The surface this antibody covered on ErpA, an iron-sulfur cluster insertion protein from Xanthomonas campestris pv. campestris, was a stretch of strands bordered by an acidic helix and a glycine-rich loop. At the start, the heavy chain lay across the helix and strands, and the light chain sat toward the loop.

The target sequence: MSTLVSLPTAAPAPDYQSIDRPLNFSNAAAAKVRELIQEEGNAELALRVYIQGGGCSGFQYGFEFDENRAEDDLAVATDGVTLLVDPLSLQYLMGAEVDYTESLTGAQFVIRNPNAKTTCGCGSSFSV

The starting antibody Fv: VH: QVQLVQSGAEVKKPGASVKVSCKASGYSISTSKMNWVRQAPGQGLEWMGEIQPLAGAIYYDEKFQGRVTMTRDTSISTAYMELSRLRSDDTAVYYCARAQLGDGGSMDYWGQGTTVTVSS VL: DIQMTQSPSFLSASVGDRVTITCRASQSVYSYLAWYQQKPEKAPKRLIYKASSLDSGVPSRFSGSGSGTEFTLTISSLQPEDFATYYCQQNFYLPLTFGQGTKLEIK

Predicted complex (target, then binder):
Amino acid sequence: MSTLVSLPTAAPAPDYQSIDRPLNFSNAAAAKVRELIQEEGNAELALRVYIQGGGCSGFQYGFEFDENRAEDDLAVATDGVTLLVDPLSLQYLMGAEVDYTESLTGAQFVIRNPNAKTTCGCGSSFSV
Amino acid sequence: QVQLVQSGAEVKKPGASVKVSCKASGYSISTSKMNWVRQAPGQGLEWMGEIQPLAGAIYYDEKFQGRVTMTRDTSISTAYMELSRLRSDDTAVYYCARAQLGDGGSMDYWGQGTTVTVSS
Amino acid sequence: DIQMTQSPSFLSASVGDRVTITCRASQSVYSYLAWYQQKPEKAPKRLIYKASSLDSGVPSRFSGSGSGTEFTLTISSLQPEDFATYYCQQNFYLPLTFGQGTKLEIK
Repeated sequence: MSTLVSLPTAAPAPDYQSIDRPLNFSNAAAAKVRELIQEEGNAELALRVYIQGGGCSGFQYGFEFDENRAEDDLAVATDGVTLLVDPLSLQYLMGAEVDYTESLTGAQFVIRNPNAKTTCGCGSSFSV
Repeated sequence: QVQLVQSGAEVKKPGASVKVSCKASGYSISTSKMNWVRQAPGQGLEWMGEIQPLAGAIYYDEKFQGRVTMTRDTSISTAYMELSRLRSDDTAVYYCARAQLGDGGSMDYWGQGTTVTVSS
Repeated sequence: DIQMTQSPSFLSASVGDRVTITCRASQSVYSYLAWYQQKPEKAPKRLIYKASSLDSGVPSRFSGSGSGTEFTLTISSLQPEDFATYYCQQNFYLPLTFGQGTKLEIK
């Protein structure tokens, strides 16, 4: 006996609350953030990631240290360091990873975003 | 208590540069955005640019691109805005203002303002 | 760039009046809208953040509402200290942009 399978043809946006891994925070990024928090001397800090309009591709990523957490923030912890994202930004960052890389040309936080259709050459701007 | 204290008033001739300082206390300037906003006499508020936290991208309004430089020195908790090739329509009060994303990213604390007068 | 248009540009009112100022964005800024009060020769002071949240120490007669492209600042019963210029500002898109201001005068 076979079960009928219904495929969505025009699916709504994902229910972000039902996704197991809505945002990933790498060990490398957490280690770098911990180092920066220690230099600031404030153990209450978390890293906040967000999106902002503008930039070369229509949206850009932003990072900020934040002592506060809104009730509707998503919080992700890696190695005792907290990453925060607000609900609006999460719509654009679902399934992304916040990572930190070092190379001969420099070191930077990077976002690996499956929702981005284009990414500026600098990596700080994207379109969906 | 968060406080932003700016350098004193400046009088400049056209073609010169001005560098305005903004000393922060009550928080670490590396953990929040710093904005610069100006206001010509009798006019509204005009955003000039921002420096972001961490290794900090700097964004300038296009009308100031090439003339403005924003920097910070975290060792003395001070942000700077330098405007070069001054002209008479740069006469304004210049403000530094902090922003944090946790309350929507608007400017919660402002410096007292620095009056810059450009006259021949 | 996002144009922010305030209405009215000038408003004359009496103490005790209910005052409404509107701010319209040229495209959606979601709820990334703040209201500032500025008195002569003073720095602006934030009143409202995130469109509707009252800043600490701001009297409850001030309120903000709206989202997307249309926003409203309301003063429910005007007091003598409320005569000032009011600005809206969007902070979702770079460059950040302010409305042209609304000067509130004593009638």

Residues were numbered sequentially along each chain, without an antibody numbering scheme. All the structures and binding effects that follow were predicted by computation, and none was measured. Each trial was built on and compared with the best design so far, called the reference.

## Trial 1

Heavy-chain Q100→S with light-chain L94→Y produced no clear predicted change, so the starting design remained the reference. The glutamine had only grazed target E64, while the leucine had rested on target Q52. The variant could not be placed reliably, leaving its contacts unknown.

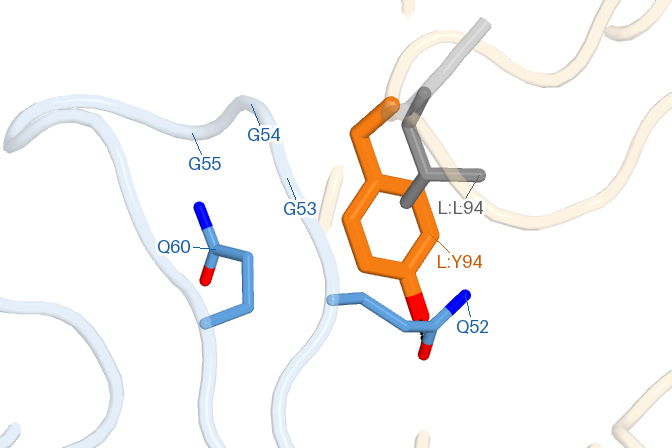
Light-chain L94→Y is shown near target Q52, G53 and Q60, with the old side chain gray, the new one orange and target residues blue. Here and below, any dashes link polar atoms that lie close in one sampled model; the description keeps to bonds found in a majority of the models.

## Trial 2

Heavy-chain S30→H left predicted binding about level and was not kept. Serine had hydrogen-bonded to target E40 on the acidic helix, but the new complex was too uncertain to show whether histidine did likewise.

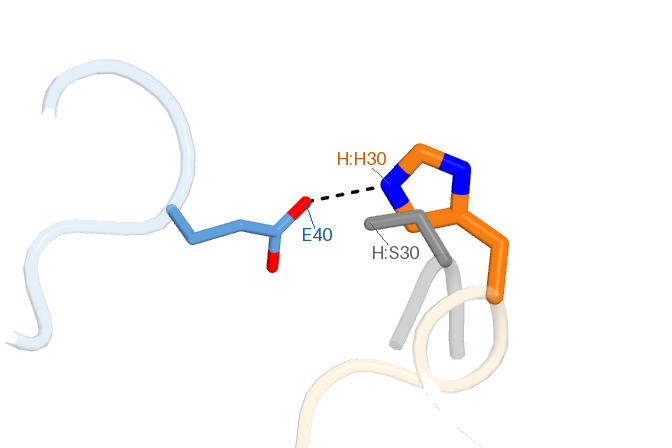
Heavy-chain S30→H is shown beside target E40.

## Trial 3

Light-chain N91→Y and L94→Y together gave a predicted loss and were dropped. Both original residues had touched target Q52, the asparagine only faintly. Without a dependable model of the variant, the cause stayed unclear.

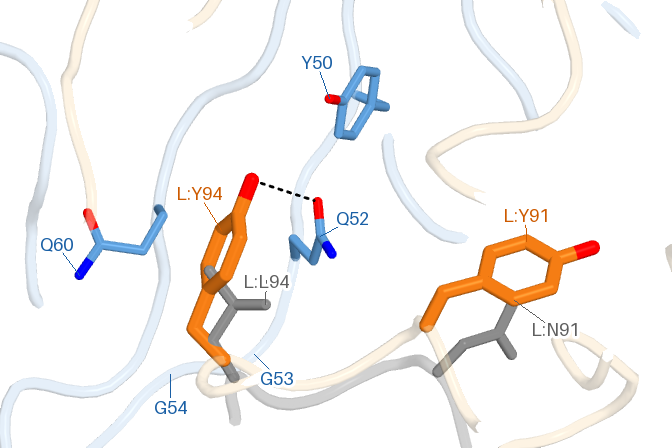
Light-chain N91→Y and L94→Y are shown with target Y50, Q52, G53 and Q60.

## Trial 4

Pairing heavy-chain S28→K with light-chain Y93→N led to a predicted loss, and the reference stood. The serine had hydrogen-bonded to target E40, and the tyrosine had lain against target G53. Disturbing either contact might have mattered, but the new arrangement was uncertain.

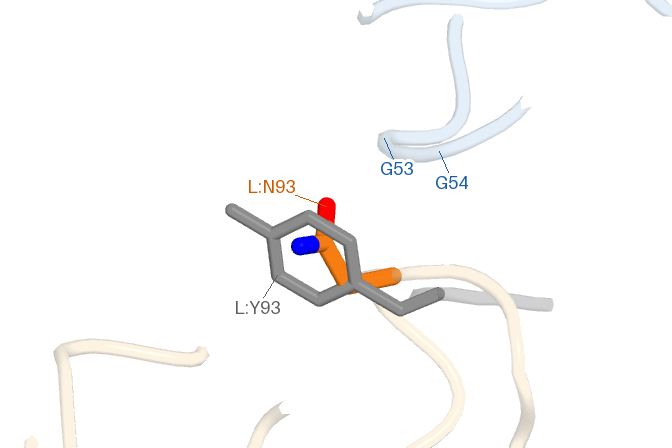
Light-chain Y93→N is shown beside target G53 and G54.

## Trial 5

Light-chain Y30→V and L96→Q were discarded after a predicted loss. The tyrosine had leaned on target L88 and hydrogen-bonded to target Y92, while the leucine had brushed target Q52. Valine lacked tyrosine's reach and hydroxyl, a possible cause, though no reliable structure emerged.

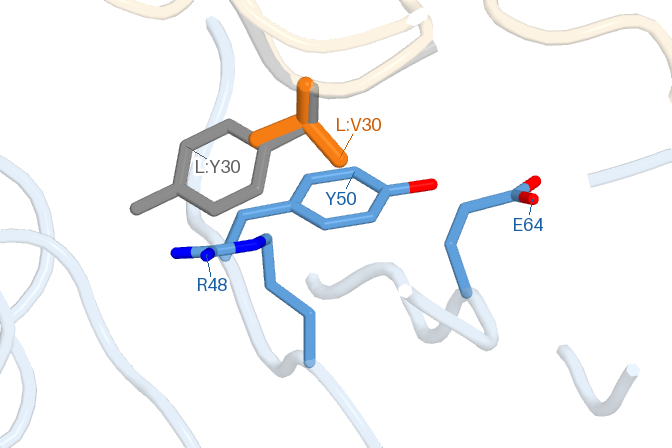
Light-chain Y30→V is shown with target R48, Y50 and E64, the old binder overlaid on the new pose.

## Trial 6

Heavy-chain N101→N-containing amide chemistry was introduced by L101→N, alongside light-chain L94→Y, and the pair brought a predicted gain, becoming the reference. Asparagine gave up leucine's contact with target R48 but kept those with target Y50 and E64. Tyrosine preserved the backbone bond to target G53, added a hydrogen bond to target Q52 and reached target Q60.

Heavy-chain K33 and light-chain N91 also gained hydrogen bonds to target Q52. A richer polar network may have helped, but neither replacement was isolated.

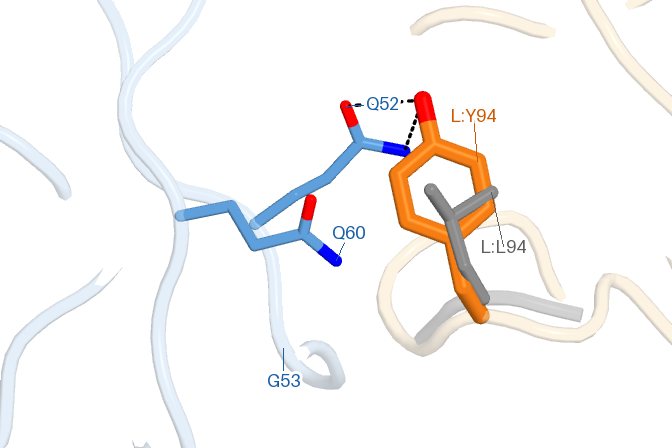
Light-chain L94→Y is shown with target Q52, G53 and Q60.

## Trial 7

Light-chain Y93→R made little predicted difference and was set aside. Arginine still covered target G53 and added a hydrogen bond to the backbone of target G58. Neighboring light-chain F92, however, lost packing against target Q52 and G53, perhaps offsetting the additions.

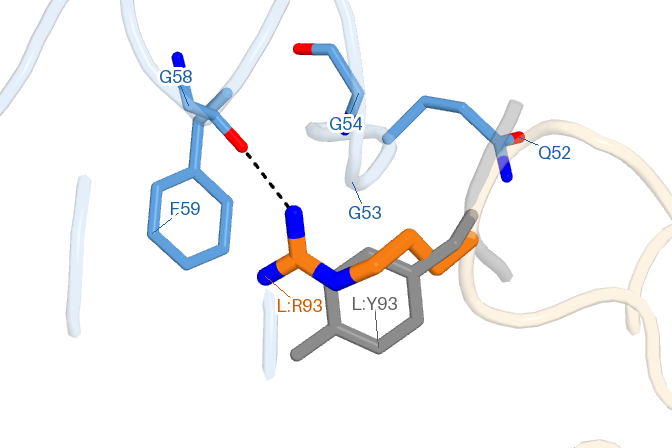
Light-chain Y93→R is shown near target G53, G58 and F59.

## Trial 8

From heavy-chain S30→R and light-chain N91→Y came a predicted gain, and both were carried forward. Where serine had offered a hydrogen bond to target E40, arginine formed salt bridges with target E39 and E40. Tyrosine maintained asparagine's backbone bond to target Q52. Matching the helix's negative charge was a plausible benefit, though the two replacements were not separated.

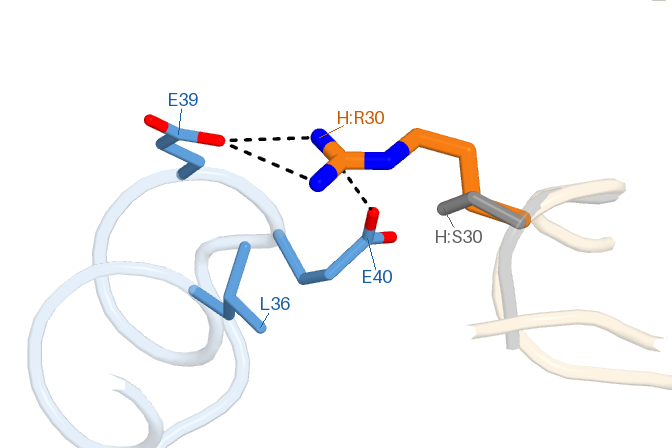
Heavy-chain S30→R is shown beside target L36, E39 and E40.

## Trial 9

Heavy-chain T31→I and G56→N yielded a predicted gain and entered the reference. Isoleucine kept threonine's contacts with target E40 and F65 and extended to target L36, a suitable partner for a nonpolar side chain. Asparagine hydrogen-bonded to target Q108, where glycine had made no lasting contact.

Nearby, heavy-chain Q52 and L54 gained bonds to the backbones of target F63 and F109, respectively, although heavy-chain R30 lost its bridge to target E40. Closer engagement of the strands may have contributed.

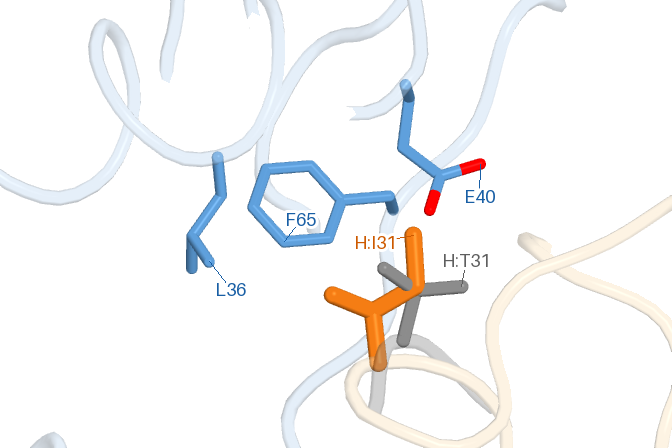
Heavy-chain T31→I is shown with target L36, E40 and F65, the old binder overlaid on the new pose.

## Trial 10

Two reversions, heavy-chain R30→S and light-chain Y94→L, left the prediction essentially unchanged, and the reference stayed. The salt bridge to target E39 disappeared, as did tyrosine's hydrogen bond to target Q52 and its contact with target Q60. Those interactions therefore seemed dispensable in this background.

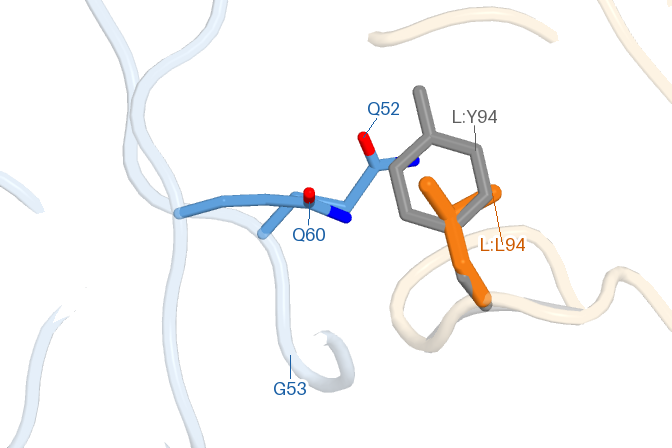
Light-chain Y94→L is shown with target Q52, G53 and Q60.

## Trial 11

Light-chain Y93→H gave a slight predicted loss and was not retained. Both rings rested on target G53. Elsewhere, heavy-chain L54 lost contact with target F65 while new hydrogen bonds appeared, so the contacts offered no clear explanation.

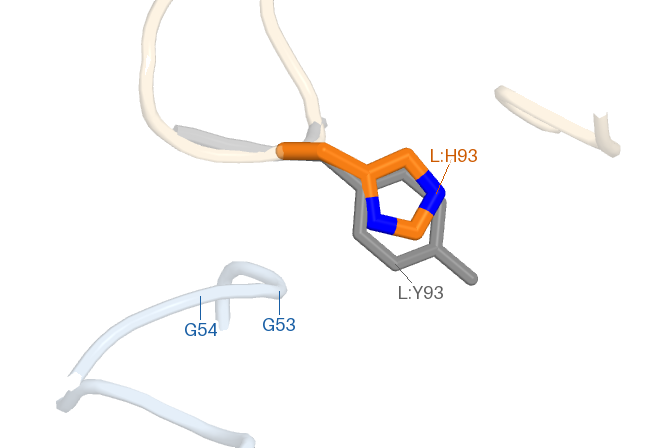
Light-chain Y93→H is shown beside target G53 and G54.

## Trial 12

With heavy-chain Q100→R, predicted binding held steady, and the reference remained. Glutamine had skimmed target E64, and arginine merely skimmed target E64 and N68. The added positive charge formed no salt bridge, despite the acid nearby.

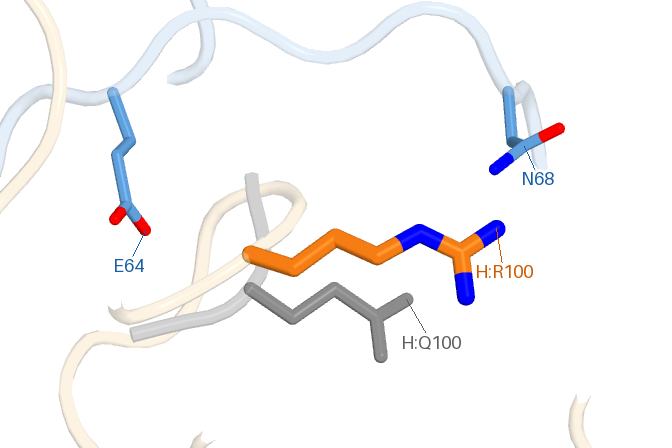
Heavy-chain Q100→R is shown near target E64 and N68.

## Trial 13

Heavy-chain Q52→F with light-chain Y94→L resulted in a predicted loss, and neither was adopted. Phenylalanine lay against target F63 and F65 but could not reproduce glutamine's hydrogen bond to the target F63 backbone. Leucine lacked tyrosine's bond to target Q52. Because that reversion had been tolerated in trial 10, phenylalanine seemed the likelier cause.

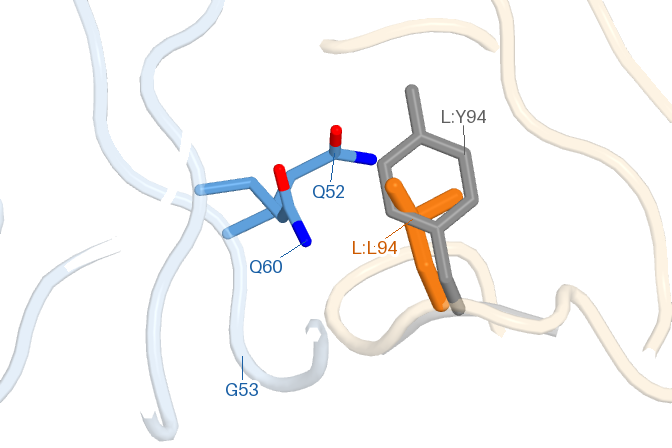
Light-chain Y94→L is shown beside target Q52, G53 and Q60.

## Trial 14

Heavy-chain G104→R, on its own, delivered a predicted gain and joined the reference. Glycine had made a backbone hydrogen bond to target E64. Arginine instead lay against target Y50, formed a salt bridge with target D86, and hydrogen-bonded to target S89 and the backbone of target I51. This site apparently suited both parts of arginine, offering an aromatic surface for its long stem and oxygen atoms for its charged tip.

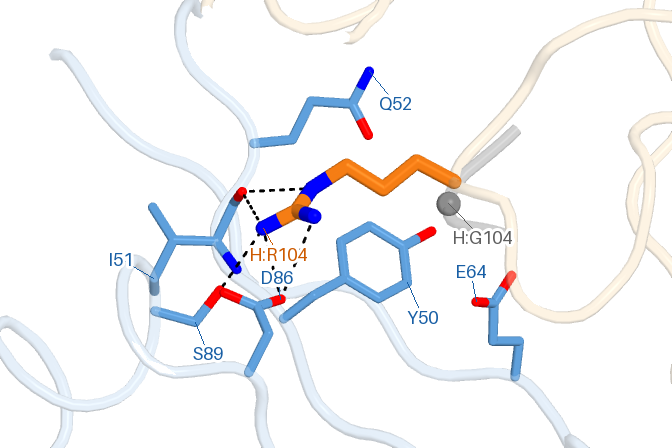
Heavy-chain G104→R is shown among target Y50, I51, E64, D86 and S89.

## Trial 15

Light-chain Y94→L, now tested alone, was neutral in the prediction, and tyrosine stayed. Leucine lost the contact with target Q60 but preserved the packing against target Q52 and the backbone bond to target G53. Those shared contacts appeared sufficient here.

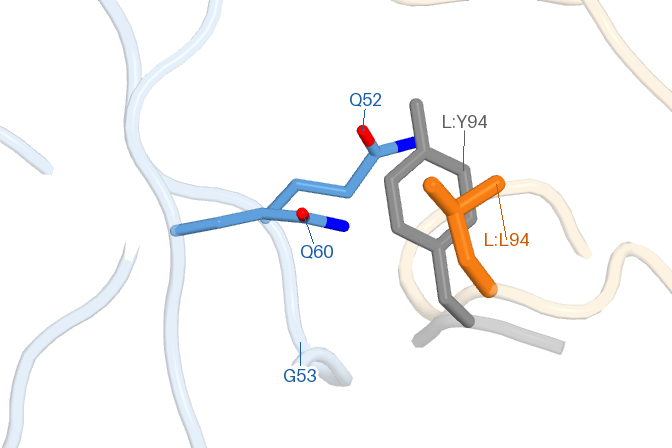
Light-chain Y94→L is shown near target Q52, G53 and Q60.

## Trial 16

Heavy-chain N101→A brought neither a clear predicted gain nor a loss, and was left behind. Asparagine had rested against target F65, whereas alanine scarcely reached target E64 and F65. The amide evidently contributed little at this stage.

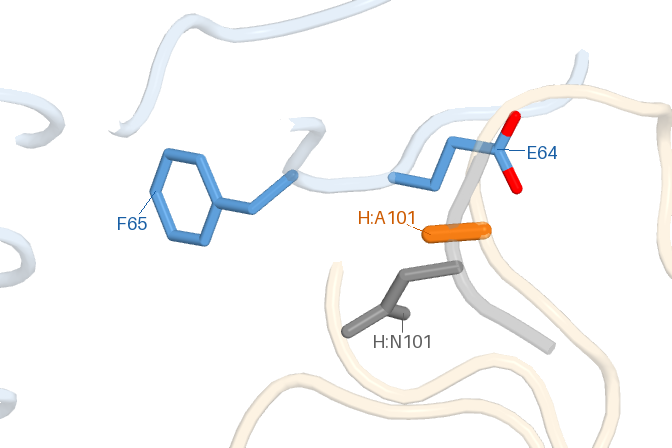
Heavy-chain N101→A is shown beside target E64 and F65.

## Trial 17

Reverting heavy-chain I31→T and R104→G caused a predicted loss, so the reference stood. Threonine still touched target F65, also met target L36 and hydrogen-bonded to target E40. Glycine regained its bond to target E64 but surrendered arginine's whole network around target D86. Together with trial 14, this pointed to the missing arginine as the probable cause.

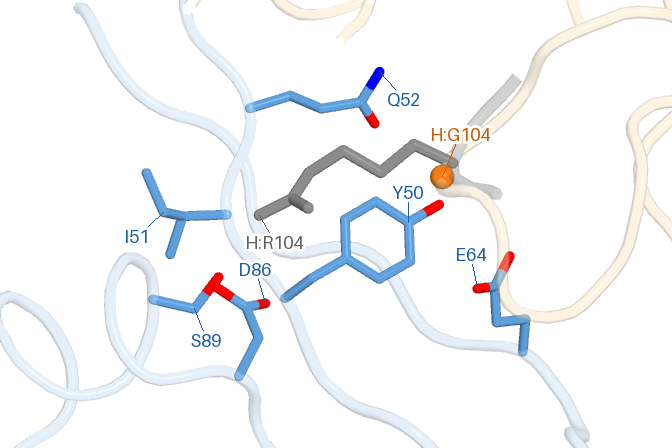
Heavy-chain R104→G is shown among target Y50, I51, E64, D86 and S89.

## The final design and what the target favored

The best design overall came from trial 14, with a large predicted gain over the start and a confidently modelled interface. It carried heavy-chain S30→R, T31→I, G56→N, L101→N and G104→R, plus light-chain N91→Y and L94→Y.

Its sequence: VH: QVQLVQSGAEVKKPGASVKVSCKASGYSIRISKMNWVRQAPGQGLEWMGEIQPLANAIYYDEKFQGRVTMTRDTSISTAYMELSRLRSDDTAVYYCARAQNGDRGSMDYWGQGTTVTVSS VL: DIQMTQSPSFLSASVGDRVTITCRASQSVYSYLAWYQQKPEKAPKRLIYKASSLDSGVPSRFSGSGSGTEFTLTISSLQPEDFATYYCQQYFYYPLTFGQGTKLEIK

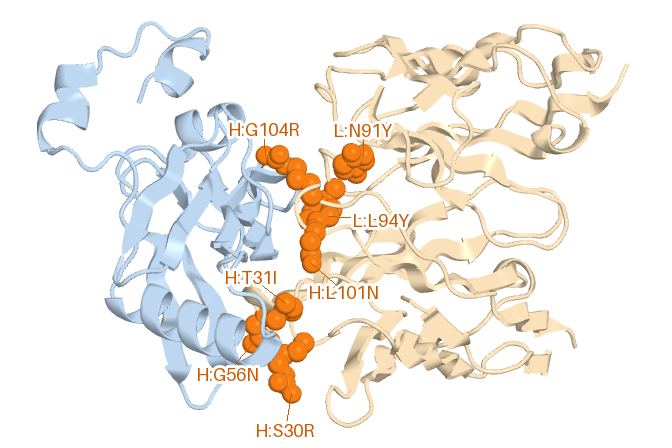
The final complex is shown with the target pale blue, the binder pale orange and the side chains that differ from the start as orange spheres.

The predictions most clearly favored arginine at heavy-chain 104, reaching across target Y50 to target D86. They also favored, as a pair, nonpolar isoleucine at heavy-chain 31 against target F65 and an amide at heavy-chain 56 facing target Q108. Heavy-chain Q52 and L54 held the strands through packing and bonds to the target backbone, while light-chain F92 and Y94 paired their backbones with target G53.

Other positions were more forgiving in the later designs: light-chain 94 accepted leucine, heavy-chain 101 accepted alanine, and positive charge appeared optional at heavy-chain 30 and 100. The predictions discouraged histidine at light-chain 93 slightly. On the weaker evidence of paired replacements, they also discouraged asparagine there, lysine at heavy-chain 28, phenylalanine at heavy-chain 52, valine at light-chain 30 and glutamine at light-chain 96. Added positive charge showed its clearest predicted benefit where the side chain could pack, hydrogen-bond and meet an acid all at once.